How does a binder cover a greasy patch while also satisfying the positive charges around it? That is the problem posed by this site on a DUF721 domain-containing protein from unclassified Alphaproteobacteria, where phenylalanines, isoleucines and leucines lie near lysines and an arginine. Every structure and outcome here is a computed prediction, and none comes from an assay.

Target sequence: MKNFKKINELFSNITKQIYKRHDNNFLIILDNWKLIVGNHLSNKSFPKKLNKDNTLIVMVDNEYLLDFQYQTENFKKKINALLESNTICKIKY

Starting minibinder, 84 residues: SEEDTEEDREDRRELRLMSRGQLREFIEELRAQWREMKRVLAILEPDEDDEDEELAMMAAEVRRMRRQVDRMMRHAIRLVRSLQ

Structure prediction before any mutation:
Amino acid sequence: MKNFKKINELFSNITKQIYKRHDNNFLIILDNWKLIVGNHLSNKSFPKKLNKDNTLIVMVDNEYLLDFQYQTENFKKKINALLESNTICKIKY
Amino acid sequence: SEEDTEEDREDRRELRLMSRGQLREFIEELRAQWREMKRVLAILEPDEDDEDEELAMMAAEVRRMRRQVDRMMRHAIRLVRSLQ
């Protein structure tokens, strides 16, 4: 599959460029999103952006918004444990 | 481009030689890639107050690749249906 392999290679190069523009803490969160929120909720959400004030912006399917809001403190705890710091102060949906 | 067209023809010929099981596995691989491109496009989405031409160009390129994956996936699905 030459064309599919070519597409995969080009896409990988683009994602590397995108990751270079983002904060290292955001990349850790992105890479570990399934571990942070669990397999099911990871398919219904994604971390979009980490602001300079350490607010994490998360996009969530509307159906699951209450589930995410209810667990926000648990997610913050898991994220900060991964970062080995008290970096994330707020998650915004 | 004529080269992209020839590569597409080679890929379609290769798909026709695959078993139904191989095609189903490939379709799942294409869906996974399509989904990853969707996530990257969401990350590339500009803030209302921030326009970045480089991010816009990257998004356009990812959208084009996602359409190519979608076309390939649709072709593979048609082949699976023809084998039933």

The binder's second and third helices meet target F4, I7, F11 and I14, while its first helix lies by the target's N terminus. Each mutant is made from, and compared with, the working design, the best so far. Residues belong to the binder unless marked as the target's.

## Mutant 1

What happens when E36->D/L44->V shortens two side chains in helix 2?

Prediction: Affinity is expected to stay about level, so the starting design is kept. D36 still meets target F11 and V44 still meets target I18, suggesting that neither contact needs the extra length.

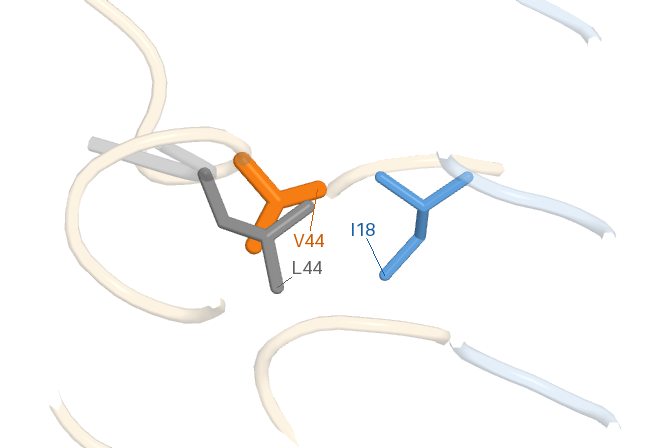
L44->V beside target I18, with the old side chain gray, the new one orange and the target residue blue. Here and below, any dashes link polar atoms that lie close in one sampled model; the text follows the consensus of the predictions, so the two can differ.

## Mutant 2

How does the binder respond to two new leucines, D11->L/F26->L?

Prediction: The mutant is comparable by the score and is set aside. L26 covers target M1 and F4 as the phenylalanine does. In helix 1, L11 keeps target M1 but cannot make aspartate's hydrogen bonds to the backbone of target K2 and N3. New contacts elsewhere, with target F46 and I7, may compensate.

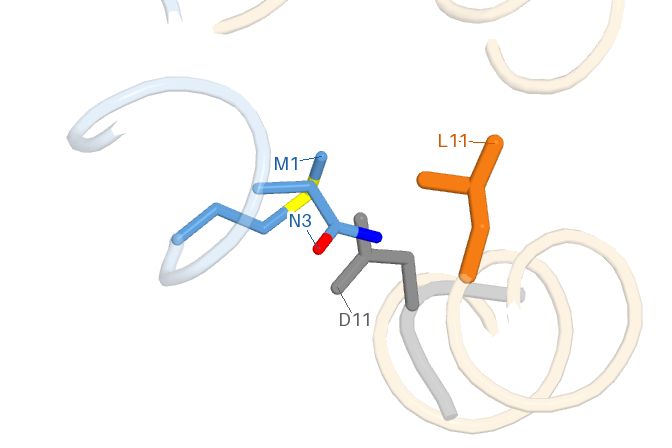
D11->L near target M1 and N3, with the old binder overlaid on the new pose.

## Mutant 3

What follows from R39->N/M65->L, in helices 2 and 3?

Prediction: The pair is predicted to stabilize the complex greatly, and this becomes the working design. N39 rests against target F46, which arginine only grazes. L65 retains methionine's partners, target I7, L10 and F11, and its less flexible side chain may be cheaper to hold in place. Neither mutation can be credited alone.

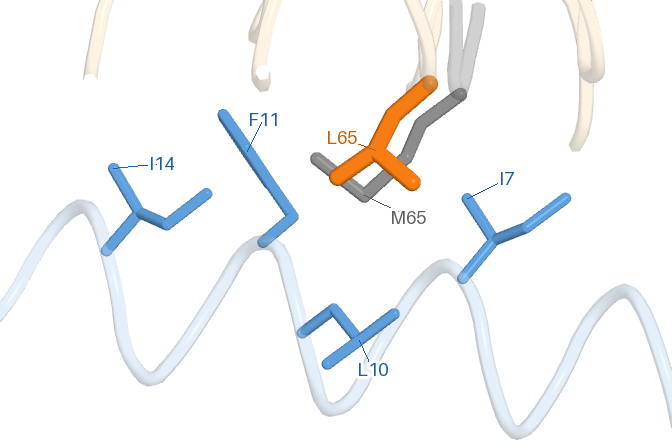
M65->L among target I7, L10, F11 and I14.

## Mutant 4

Helix 2 trades an amide for hydrocarbon and gains a charge in Q33->L/A42->R. With what effect?

Prediction: Binding is predicted to weaken. L33 keeps target F4 and F11, and R42 keeps target M59, but E29 loses target F4. Possibly leucine suits the polar target N8 poorly, or arginine is unwelcome near target K48.

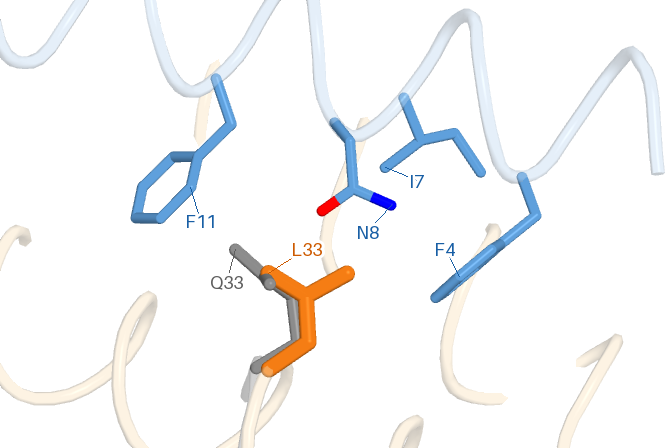
Q33->L with target F4, I7, N8 and F11.

## Mutant 5

E36->W/M37->V enlarges one helix 2 residue and shrinks its neighbor. How does the design fare?

Prediction: This is expected to be a much weaker binder. Both original residues touch target F11, but the mutant cannot be placed reliably on the target, so no new contacts are available to explain the loss.

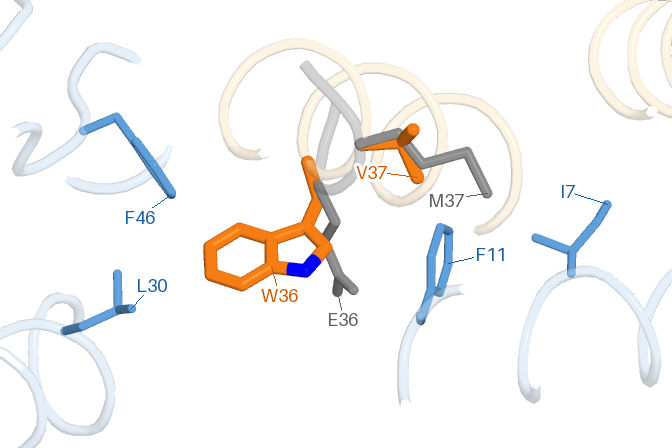
E36->W/M37->V with target I7, F11, L30 and F46.

## Mutant 6

What if D52->A/E54->R replaces two acids where the loop enters helix 3?

Prediction: The change is expected to reduce affinity. Both acids form salt bridges with target R21. A52 has no lasting partner, and R54 brings its own positive charge against that arginine, so attraction plausibly gives way to repulsion.

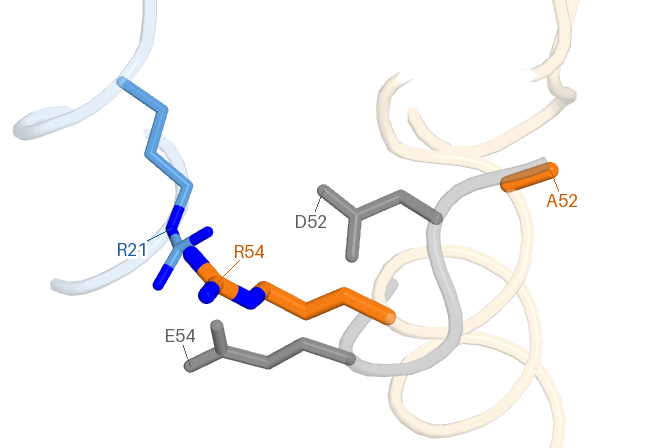
D52->A/E54->R around target R21.

## Mutant 7

Where does N39->R/V40->L, at adjacent positions in helix 2, leave the design?

Prediction: It is far inferior by the score. R39 exchanges asparagine's contact with target F46 for a hydrogen bond to the backbone of target L30. L40 keeps target F11 but shifts from target T15 to I18, while V62 loses target F11. Added bulk at either position may disturb the fit.

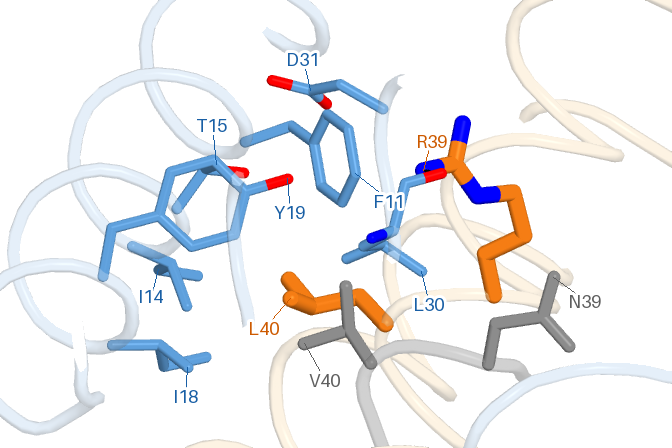
N39->R/V40->L with target F11, T15, I18 and L30.

## Mutant 8

What comes of smaller side chains in the loop and helix 3, E45->S/L65->A?

Prediction: They are predicted to destabilize the complex severely. S45 gives up the salt bridge to target K48. A65 still reaches target I7 but no longer target L10 or F11, probably leaving a gap over the hydrophobic patch. Either loss could matter.

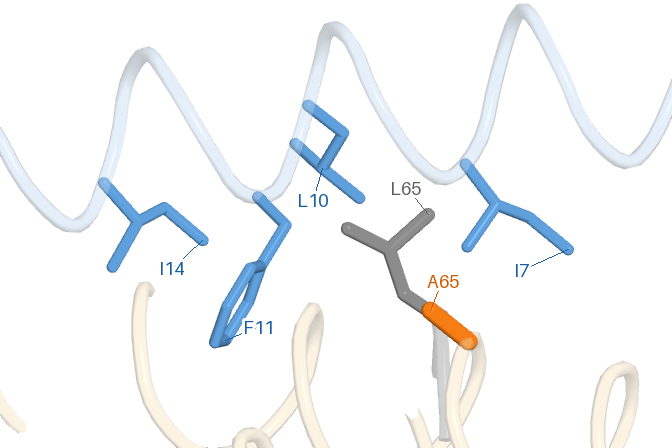
L65->A facing target I7, L10, F11 and I14.

## Mutant 9

N39->L/D47->E makes a helix 2 residue nonpolar and lengthens a loop acid. What results?

Prediction: A much weaker binder is expected. L39 touches target F46 as asparagine does, but E47 loses aspartate's salt bridge to target K49. Keeping a charge does not guarantee keeping its geometry, though the lost amide at 39 may also count.

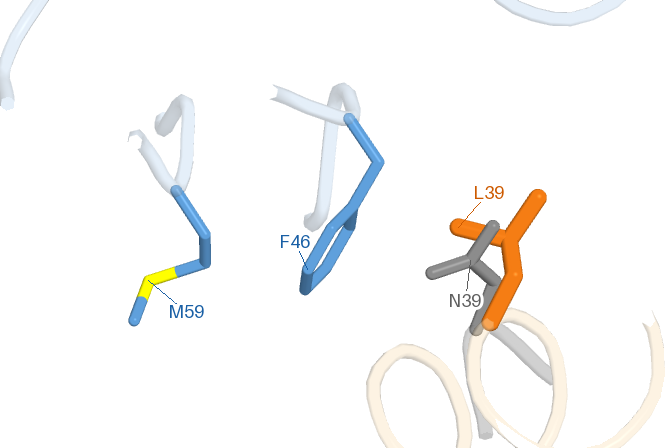
N39->L beside target F46 and M59.

## Mutant 10

How do tyrosines in helix 2 and the loop, A42->Y/D52->Y, affect binding?

Prediction: They are predicted to weaken it. Y42 finds no partner beyond target M59, which alanine already meets. Y52 drops the salt bridge to target R21, and L55 also loses that arginine, a plausible source of the cost.

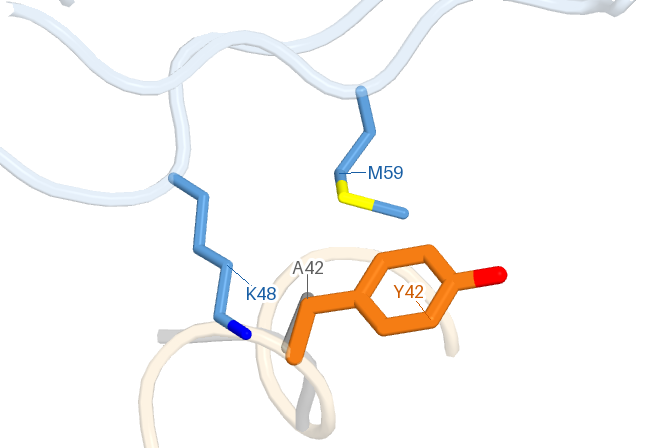
A42->Y near target K48 and M59.

## Mutant 11

What does L44->M/V62->Y do on the hydrophobic faces of helices 2 and 3?

Prediction: It is expected to reduce affinity sharply. M44 keeps target I18, while Y62 keeps target F11 and I14 and adds a hydrogen bond to target T15. These contacts do not explain the drop, although a ring in valine's space might cause crowding.

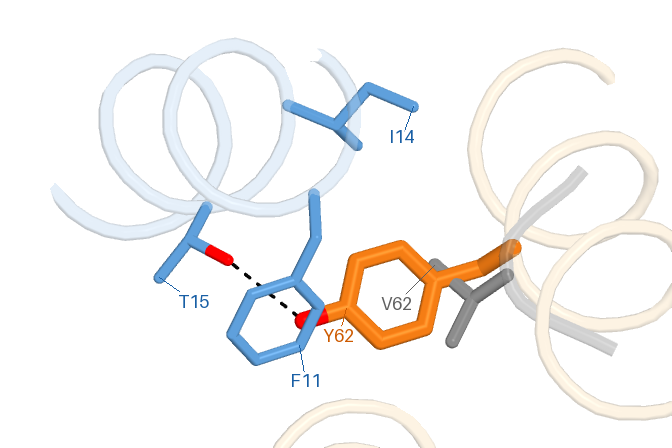
V62->Y with target F11, I14 and T15.

## Mutant 12

Suppose helix 2 takes a threonine and a phenylalanine, E36->T/L44->F. What then?

Prediction: By the score, the mutant is greatly inferior. The original residues meet target F11 and I18, respectively, but the new binding arrangement is too uncertain to interpret. Threonine's low helix propensity and phenylalanine's bulk are only candidate causes.

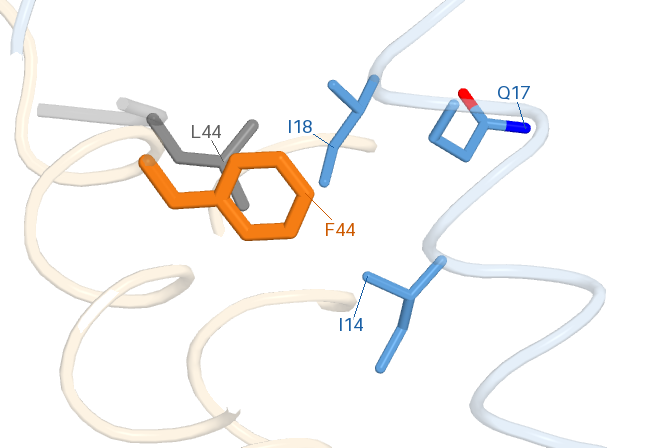
L44->F with target I14, Q17 and I18.

## Mutant 13

D52->E/M58->N lengthens a loop acid and puts an amide in helix 3. How does it compare?

Prediction: The pair is predicted to destabilize the complex. E52 fails to keep the salt bridge to target R21, and L55 loses that residue too. N58 retains target I14 but not Q17, perhaps covering this surface less well than the longer, nonpolar methionine.

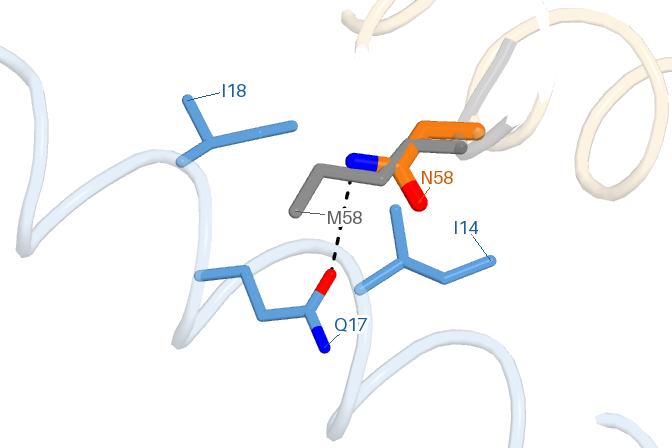
M58->N beside target I14, Q17 and I18.

## Mutant 14

What is the effect of larger side chains in helices 2 and 3, A42->I/L55->Y?

Prediction: They are expected to enhance affinity, and the mutant becomes the working design. I42 keeps target M59 and adds target K48, through both packing and a backbone hydrogen bond. Y55 stays against target R21 and hydrogen-bonds to target H22, which leucine's side chain cannot do. The salt bridge with target K48 passes from E45 to D47. Either mutation, or both, may supply the gain.

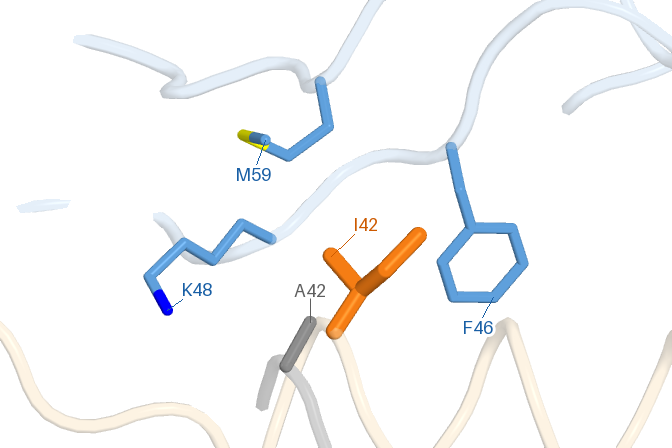
A42->I among target F46, K48 and M59.

## Mutant 15

What happens when E7->D/E36->A trims glutamates in helices 1 and 2?

Prediction: Predicted binding hardly changes, and the working design stands. D7 loses the salt bridge to target K6, while A36 still touches target F11. Apparently neither that bridge nor a charge at 36 is essential.

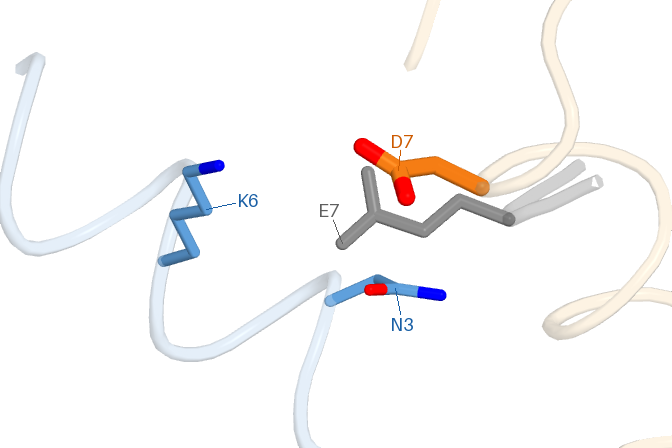
E7->D near target N3 and K6.

## Mutant 16

P46->E/L65->K adds an acid to the loop and a base to helix 3. What is the net result?

Prediction: Binding is predicted to weaken greatly. Where proline only brushes target K48, E46 forms salt bridges with target K48 and K49, though I42 loses its backbone hydrogen bond. K65 keeps target I7 and L10 but loses target F11. Placing a charge against this greasy patch may outweigh the new bridges.

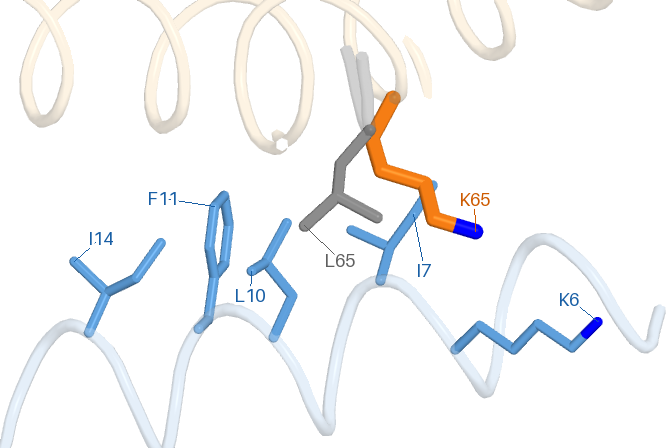
L65->K with target K6, I7, L10, F11 and I14.

## Mutant 17

How does N39->R/V69->F, enlarging residues in helices 2 and 3, turn out?

Prediction: It is expected to be a far weaker binder. R39 still meets target F46, and F69 adds target F4 to valine's contact with target I7. However, M72 loses target F4, Q33 loses target F11, and I42 loses its hydrogen bond to target K48. The larger residues may displace existing contacts.

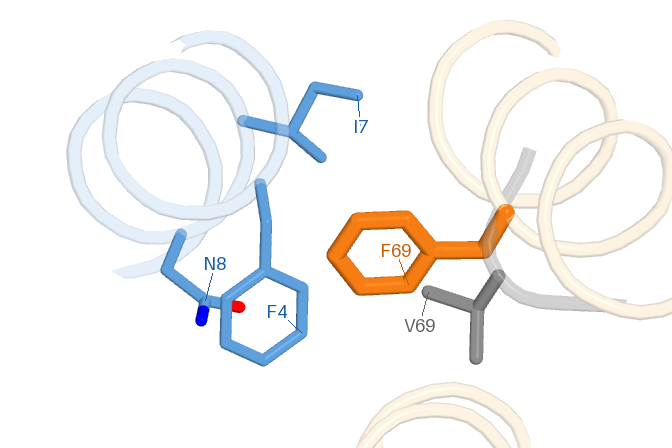
V69->F beside target F4, I7 and N8.

## Mutant 18

What if D11->N/R35->Q turns charges in helices 1 and 2 into amides?

Prediction: The score is essentially unmoved, and neither mutation is kept. N11 preserves contact with target M1 and the hydrogen bond to target N3. Q35 loses arginine's hydrogen bonds to the backbone of target S42 and N43, which may add little or be offset by new M72 contacts.

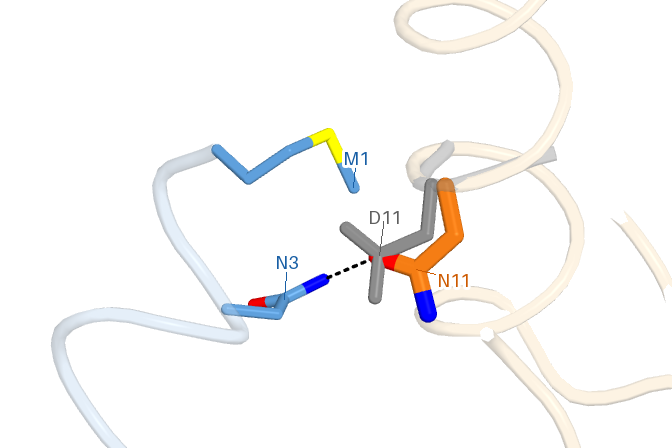
D11->N next to target M1 and N3.

## Mutant 19

What does E7->D/A60->R, in helices 1 and 3, bring?

Prediction: Affinity is expected to remain much the same, and the working design stays. The acid at 7 switches its salt bridge from target K6 to K2, plausibly an even trade. Position 60 has no consistent target partner as alanine or arginine.

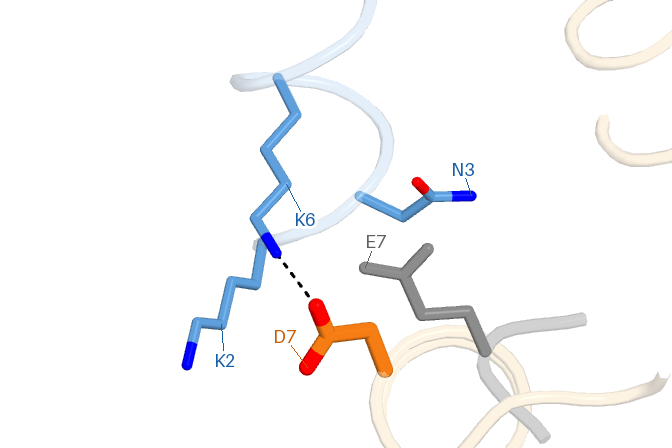
E7->D with target K2, N3 and K6.

## What this target wants

The best design carries R39->N/A42->I/L55->Y/M65->L and is expected to be a much stronger binder than the start, with a confidently modelled interface.

Final sequence: SEEDTEEDREDRRELRLMSRGQLREFIEELRAQWREMKNVLIILEPDEDDEDEEYAMMAAEVRRLRRQVDRMMRHAIRLVRSLQ

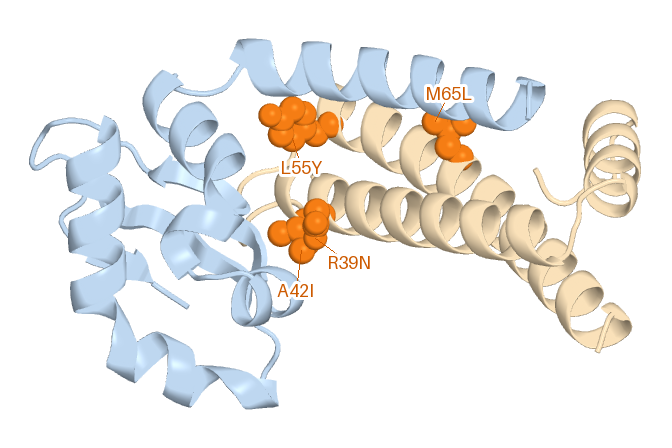
The final complex, with the target pale blue, the binder pale orange and side chains that differ from the start as orange spheres.

Because mutations come in pairs, preferences at single positions are inferences. At the center, the predictions favor medium-sized nonpolar side chains: L65 against target I7, L10 and F11, with V40, L44, M58, V62 and V69 along the strip from target I7 to I18. Valine also appears acceptable at 44. F26, L30 and M72 cover target F4.

Around that core, they favor asparagine at 39 against target F46, isoleucine at 42 by target K48 and M59, and tyrosine at 55 by target R21 and H22. Acids should face target R21, K48 and K49, with aspartate rather than glutamate at 47 and 52, and glutamate at 54. Positions 7, 11, 35 and 60 look tolerant, and 36 accepts aspartate or alanine.

The predictions disfavor mutants with alanine or lysine at 65, arginine or leucine at 39, aromatic rings at 42, 44, 62 or 69, or broken salt bridges to target R21. They reward close hydrophobic fit bordered by well-placed polar groups, and an added contact is no guarantee of a predicted gain.